A nanobody against small ribosomal subunit protein bS6

The target is bS6 from Candidatus Collierbacteria: METQYELIALFPTKMNDIMAEKTLADLSKASKFKVVEVDKWGIKQLAYPIKKETKAYYLRLVIEGGDTKTLANSLKLDESLLRHLLVKSDAKVPAKKAVKVGKETK

Our starting nanobody is: QVQLQESGGGLVQAGGSLRLSCAAAGRTSSIVSTGWFRQAPGKEREFVGTMILQVESTYYADSVKGRFIISRDNAKNTVYLQMNSLKPEDTAVYYCAASGRIRRNSDDFDYWGQGTQVTVSS

Backbone model:
């Protein structure tokens, strides 16, 4: 059974959403990850500016089987991202459908 | 192991504000998500809000949206819940919780504080 990870990345809102998805998927695949799911969280207001941006495009991937050290280094070096988070996922599951319980922070 | 300690609870008049703190100790670098929950007497524990710390993504229950704000102080390993425009129905014991996983509106958290009482008088 392959270990799954969740990768959240923040992109500038000026970046095309298709390009943001391709960038993140390509970085993951280059690190030998298989992309299991793409979850588009969309544009959200940031609590604090990041590189002078007040909003960001949030993208979440579920990935598995790759080299986390290589991916972490690639993410740190990629200047197109504002921020990222790579963390182990729970047991292998299909990506969850977002449940609207409350409004997200703008 | 992670230990969580809430503070800042108390008595406040309706319409007032109060800020809760959740200080984390132990293996704090392993924390990915922090959540706030509350439980009023005779009711089930209810989701209030969560933050995915490194990306500062927040989610709130509809009942507190626009009134409660989660923030953090990374240097102190502390997460805050700013509660504004308080109502008597906000009266509850408030708990903070932490997980090494991404959590949004789930109560599946690994570590829980002991809770702090918030009482909102009419």

The site lies across the target's strands, where I8, L10, W41, Y58, L85 and V87 offer a largely hydrophobic surface, with acidic D90 in a nearby loop. The binder covers it mainly with CDR2 and CDR3. Numbering runs sequentially along each chain, without an antibody scheme, and every substitution is in the binder. Each structure we discuss, and each rise, fall or lack of change, is a computational estimate rather than a measurement.

Trial 1. We begin with R to L at position 103, in CDR3, and predicted affinity is far lower. The arginine forms a salt bridge with target D90, which leucine cannot make. That loss is a plausible cause, although the variant has no reliable binding pose to inspect.

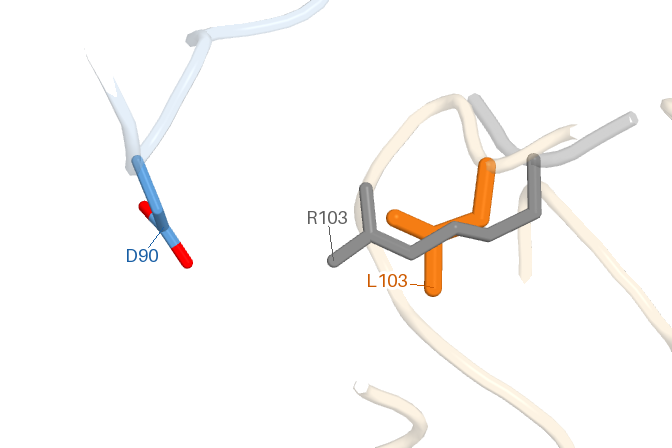
R to L at position 103 beside target D90, with the old side chain gray, the new one orange and the target blue. In every panel, a dashed line is a polar contact in that particular model; the discussion ignores those that don't recur across predictions.

Trial 2. Next comes S to Y at position 57, in CDR2. Predicted affinity is higher, and this becomes the current lead. Serine touches only target Y58, whereas tyrosine also reaches target W41 and K44, its broad ring probably suiting two aromatic neighbours and a lysine's hydrocarbon stem. The binder shifts, and its R101 gains a hydrogen bond to the backbone of target K88.

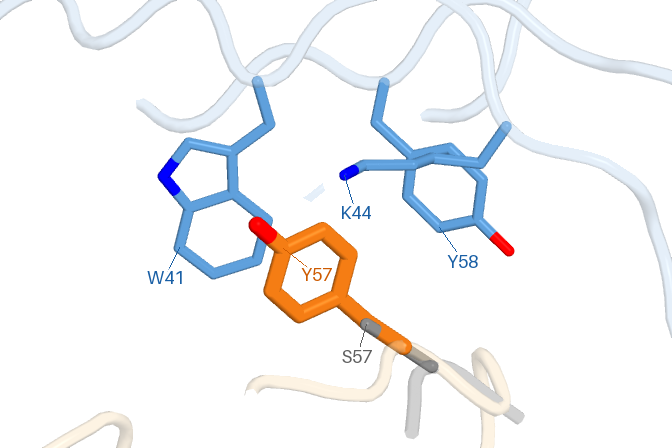
S to Y at position 57, with target W41, K44 and Y58.

Trial 3. Together, E to I at position 56, R to D at position 101 and I to H at position 102 give much lower predicted affinity. In the lead, these positions touch target Y48, the K88 to D90 stretch, and the patch around I8 and V87, respectively. The variant cannot be placed with confidence. Aspartate may repel target D90, and histidine may be too polar for the patch.

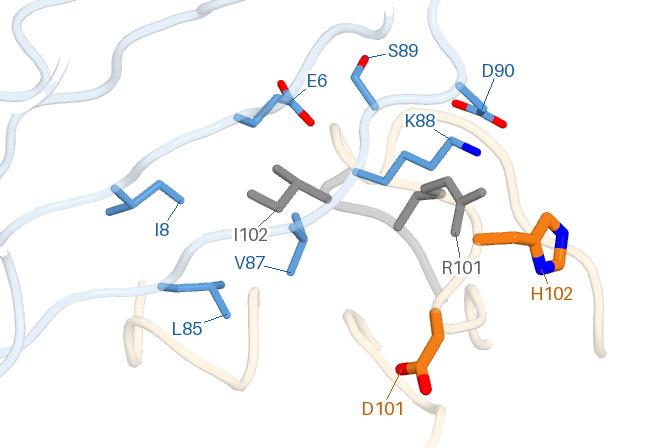
R to D at position 101 and I to H at position 102, overlaid on the earlier pose near target I8, V87 and D90.

Trial 4. Now take Y to L at position 57, R to S at position 101 and I to L at position 102. Predicted affinity falls sharply, and no dependable pose emerges. The ring against target W41 and the arginine against target K88 disappear together, so we cannot apportion the loss.

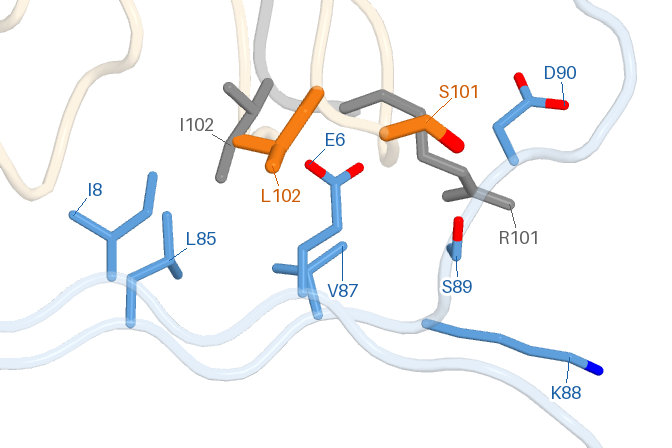
R to S at position 101 and I to L at position 102, near target I8, V87 and K88.

Trial 5. With I to S at position 52, predicted affinity is far lower. In the lead, this isoleucine rests on target I8 and W41. Small, polar serine presumably leaves that greasy surface poorly covered, though the variant's placement is uncertain.

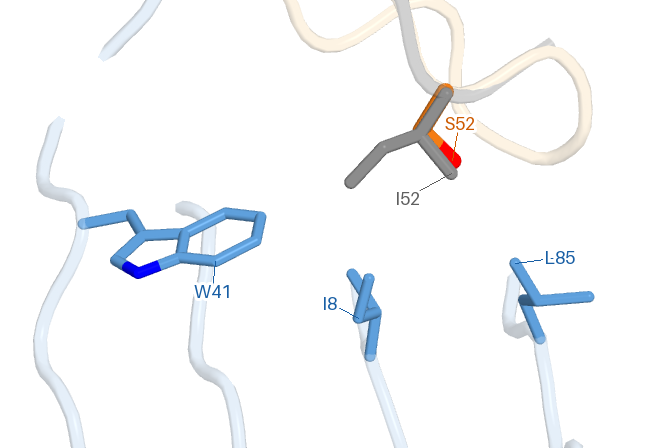
I to S at position 52, overlaid on the earlier pose beside target I8, W41 and L85.

Trial 6. Y to R at position 57 lowers predicted affinity. Arginine still reaches target W41 and K44, but loses target Y58 and brings a positive charge close to the lysine. The binder shifts, its R104 approaching another positive residue, target R60. Repulsion and lost packing may both contribute.

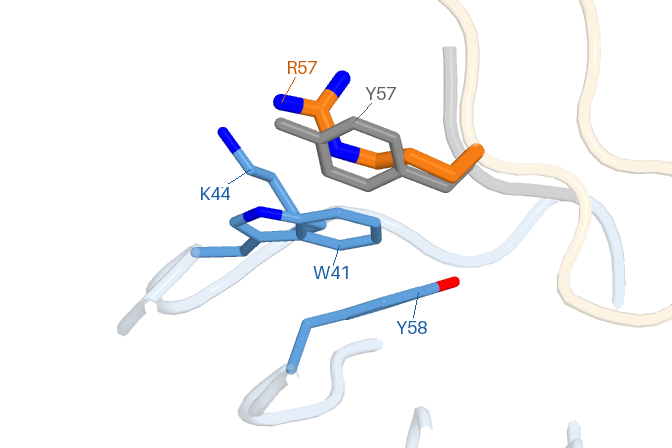
Y to R at position 57, among target W41, K44 and Y58.

Trial 7. For R to F at position 104, predicted affinity is much lower. The lead's arginine lies against target W41 and forms a salt bridge with target D39. Phenylalanine could in principle pack but cannot pair with an acid, which may explain why no convincing pose appears.

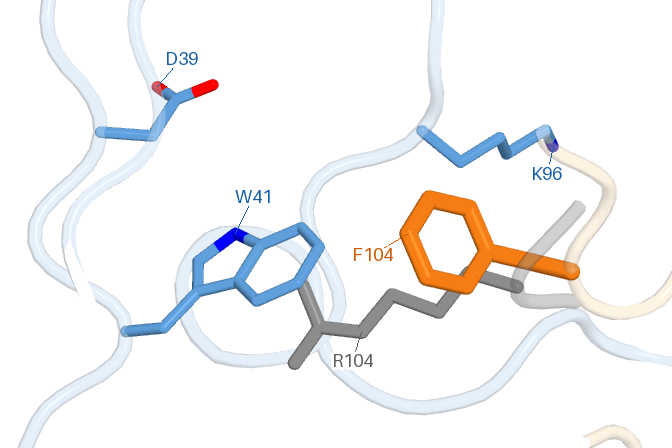
R to F at position 104, with target D39, W41 and K96.

Trial 8. Here Y to L at position 57 comes alone, and predicted affinity drops steeply. Leucine keeps target W41 and K44 but misses target Y58, while binder I52 loses its packing on target I8 and W41. Hydrophobicity alone seems insufficient: the tyrosine ring may also help seat its neighbours.

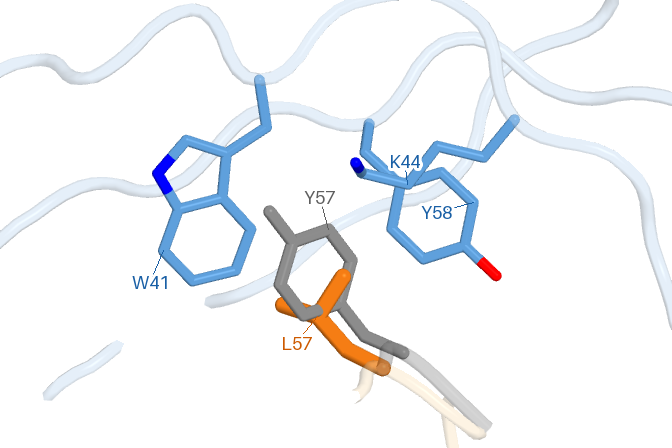
Y to L at position 57, beside target W41, K44 and Y58.

Trial 9. We combine V to L at position 32, Y to I at position 57 and R to S at position 103. Predicted affinity is far lower, with no trustworthy pose. Binder V32 only grazes target L85 and V87, so the missing ring and the missing salt bridge to target D90 are the likelier causes.

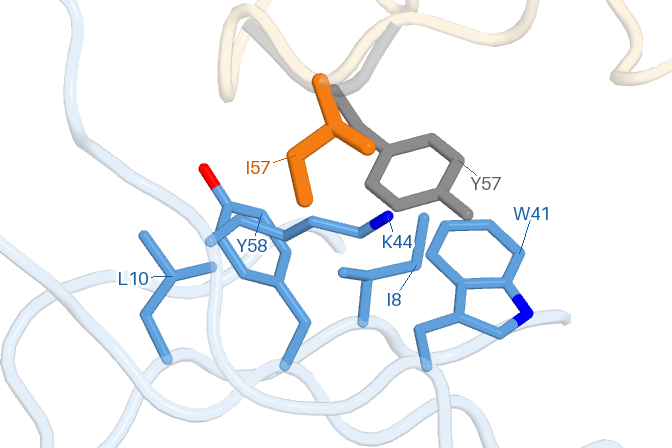
Y to I at position 57, overlaid on the earlier pose near target W41, K44 and Y58.

Trial 10. Together, E to A at position 56, T to F at position 58 and D to P at position 107 give higher predicted affinity, and all enter the current lead. Where glutamate simply touched target Y48, alanine nestles against target L46 and Y48, and its backbone hydrogen-bonds to target Y58 and the backbone of A47. Phenylalanine rests on target A47, where threonine had no lasting contact; position 107 has none before or after. In the shifted pose, binder L53 and Q54 add backbone hydrogen bonds to target Y48 and R83. CDR2 seems to fit more closely, though no single substitution can take the credit.

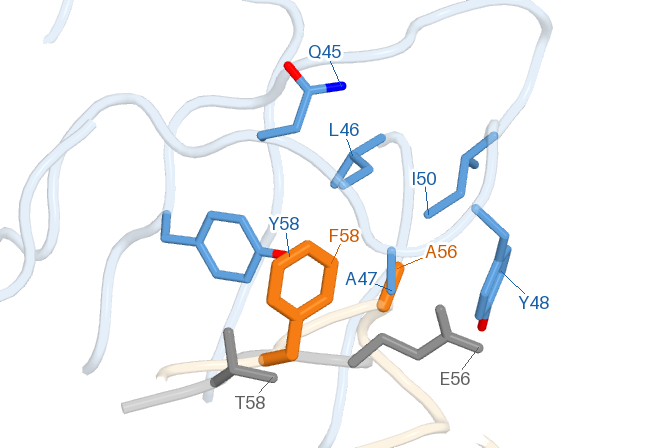
E to A at position 56 and T to F at position 58, with target L46, A47, Y48 and Y58.

Trial 11. Next are L to V at position 53, Y to T at position 57 and I to V at position 102. Predicted affinity is much lower. Binder V53 keeps its backbone bond to target Y48 but loses the packing, T57 retains only target W41, and V102 only target V87. The shorter side chains apparently cover too little.

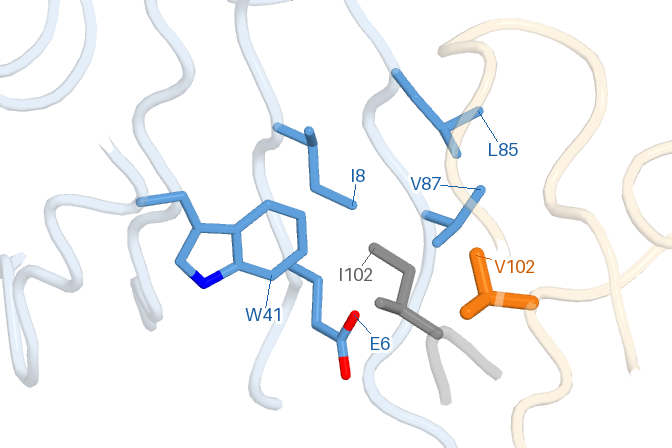
I to V at position 102, near target E6, I8, L85 and V87.

Trial 12. With V to R at position 32, A to L at position 56 and Y to N at position 57, predicted affinity is far lower. The pose is unresolved, so we reason from the lead. Arginine puts charge beside target V87, leucine may crowd the backbone pairing with target A47, and asparagine offers target W41 no ring.

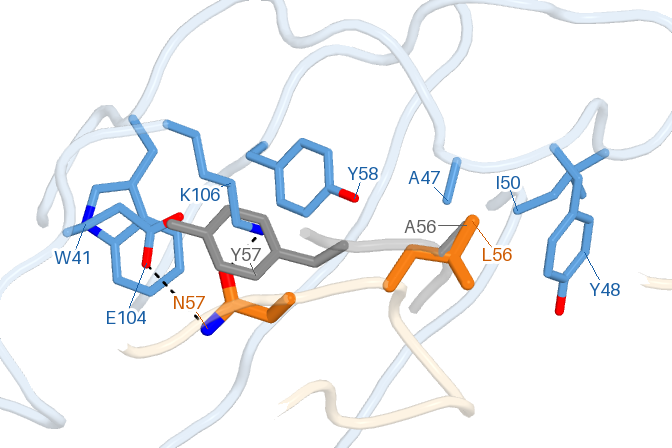
A to L at position 56 and Y to N at position 57, near target W41, A47, Y48 and Y58.

Trial 13. Now take S to E at position 33, Q to A at position 54 and R to G at position 104. Predicted affinity is higher, making this the current lead. Position 33 makes no steady contact either way. Alanine gives up glutamine's contacts with target H84 and L85, but its backbone now bonds to target Y48 as well as R83. Glycine abandons target W41 and just brushes target V101. As the binder resettles, its M51 and A56 meet target A47, its V55 meets target H84, and its D108 moves away from like-charged target D90. The benefit may come from this overall reseating.

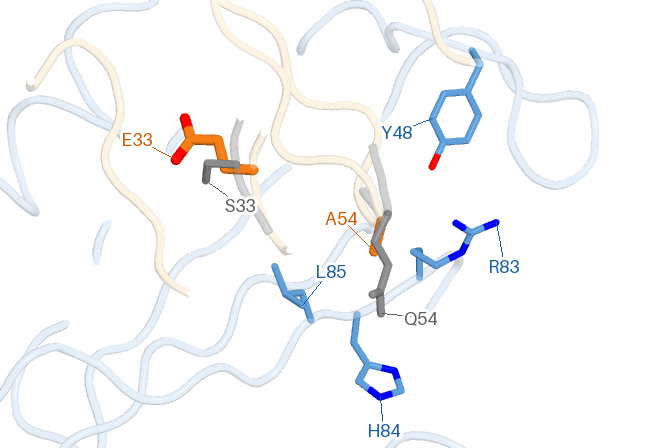
Q to A at position 54 and S to E at position 33, with target Y48, R83, H84 and L85.

Trial 14. A to Q at position 54, Y to R at position 59 and N to F at position 105 leave predicted affinity much lower. Glutamine recovers its earlier contacts but loses the backbone bond to target Y48. In the lead, binder Y59 and N105 both hydrogen-bond to target E104, near the C terminus. Their replacements merely pack in that region, so lost hydrogen bonds are a reasonable explanation.

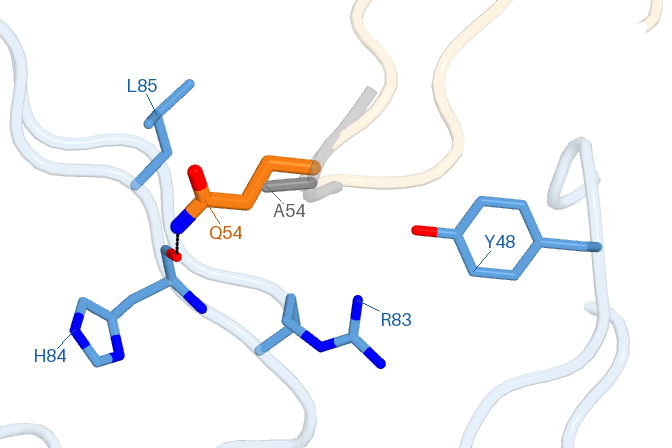
A to Q at position 54, beside target Y48, R83, H84 and L85.

Trial 15. On its own, I to L at position 102 leaves predicted affinity about the same, and the lead stands. Leucine keeps target E6 and V87 while losing I8, suggesting that a differently branched hydrophobic side chain of equal size is tolerated here.

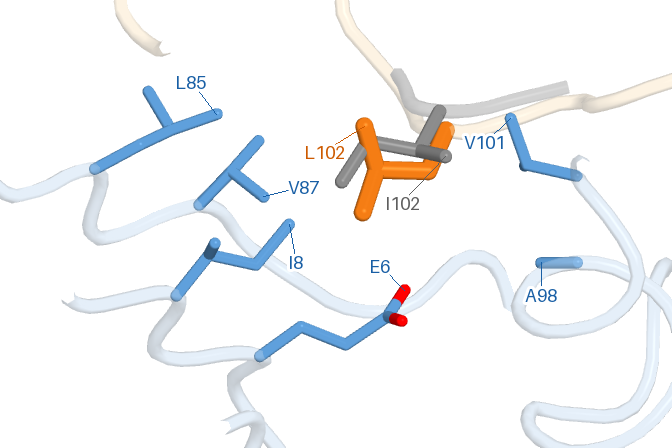
I to L at position 102, with target E6, I8 and V87.

Trial 16. After Y to G at position 59, predicted affinity is lower. Tyrosine lies against target E104 and T105 and bonds to the former's backbone, whereas glycine makes no lasting contact. Binder M51, V55 and F58 also lose some packing, so the tyrosine may steady CDR2 more widely.

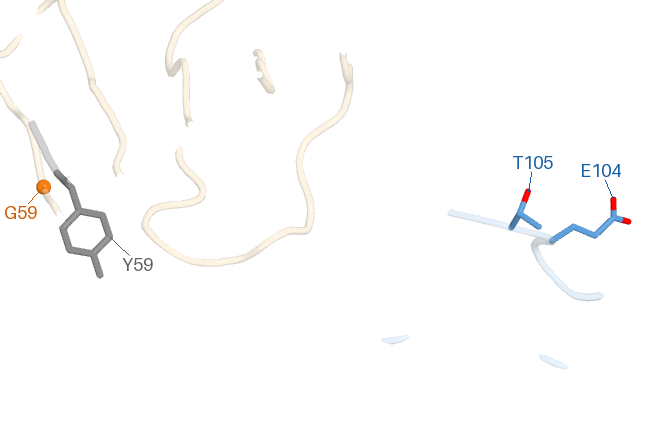
Y to G at position 59, beside target E104 and T105.

Trial 17. We combine R to Y at position 103, G to A at position 104 and N to D at position 105, and predicted affinity falls sharply. None of the new residues holds a target contact. The salt bridge from position 103 to target D90 and the hydrogen bond from position 105 to target E104 vanish, and aspartate may repel that glutamate.

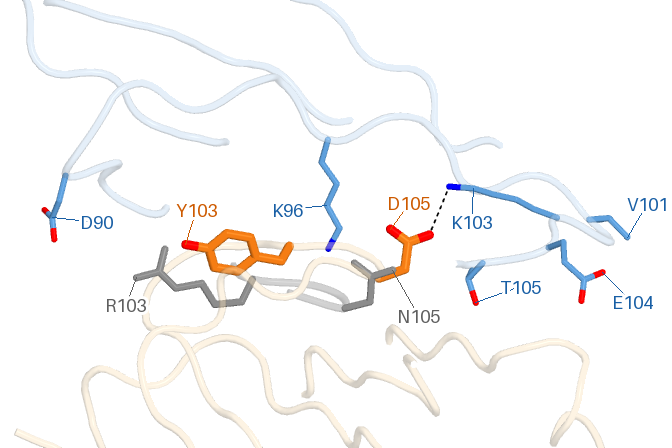
R to Y at position 103 and N to D at position 105, near target D90 and E104.

Trial 18. With A to T at position 56, R to N at position 101 and G to H at position 104, predicted affinity is far lower. Threonine adds a hydrogen bond to target Y58 but loses target L46 and A47, backbone pairing included, perhaps through its branched bulk. Asparagine keeps the bond to target K88's backbone but cannot form the salt bridge with D90. Histidine's new contact with target W41 evidently does not compensate.

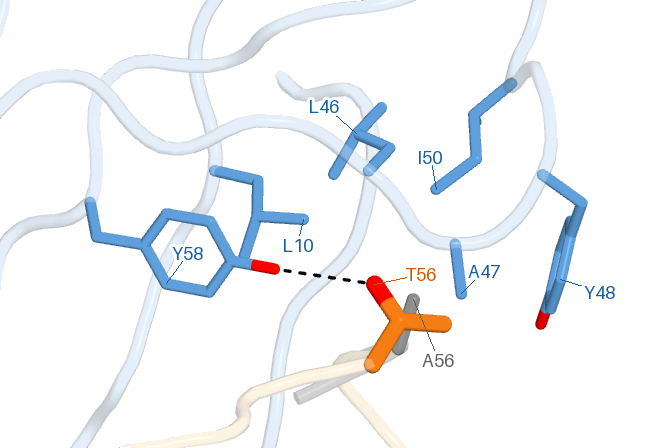
A to T at position 56, with target L46, A47, Y48 and Y58.

The best design is therefore that of trial 13, which also carries the substitutions from trials 2 and 10. Its modelled interface is confident, and its predicted affinity is far higher than at the start. Its sequence is: QVQLQESGGGLVQAGGSLRLSCAAAGRTSSIVETGWFRQAPGKEREFVGTMILAVAYFYYADSVKGRFIISRDNAKNTVYLQMNSLKPEDTAVYYCAASGRIRGNSPDFDYWGQGTQVTVSS

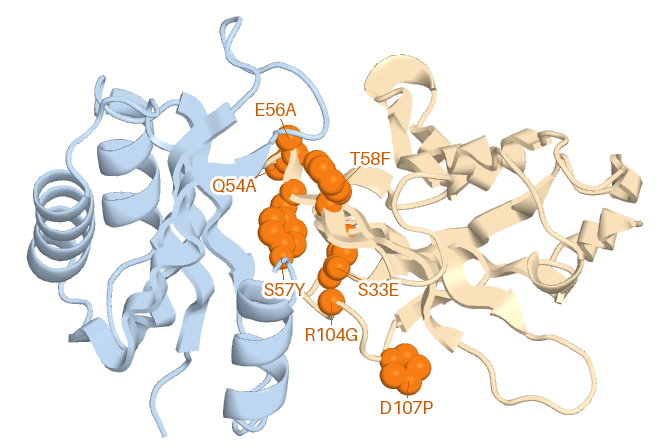
The final complex, with the target pale blue, the binder pale orange and side chains that differ from the start as orange spheres.

So what does this target want? The predictions favor a close-fitting CDR2, with V55 on the hydrophobic strands and small residues at positions 54 and 56, whose backbones bond to the target's A47 and Y48 loop. They favor aromatics at binder positions 57 to 59. Single substitutions support both tyrosines, while the phenylalanine and alanines arrived only in combinations. In CDR3, they favor arginines at 101 and 103 facing target D90, isoleucine or leucine at 102, and a neutral hydrogen-bond donor at 105. They argue against removing the ring at 57, adding bulk at 56, placing serine at 52, or giving up the positive charges beside target D90.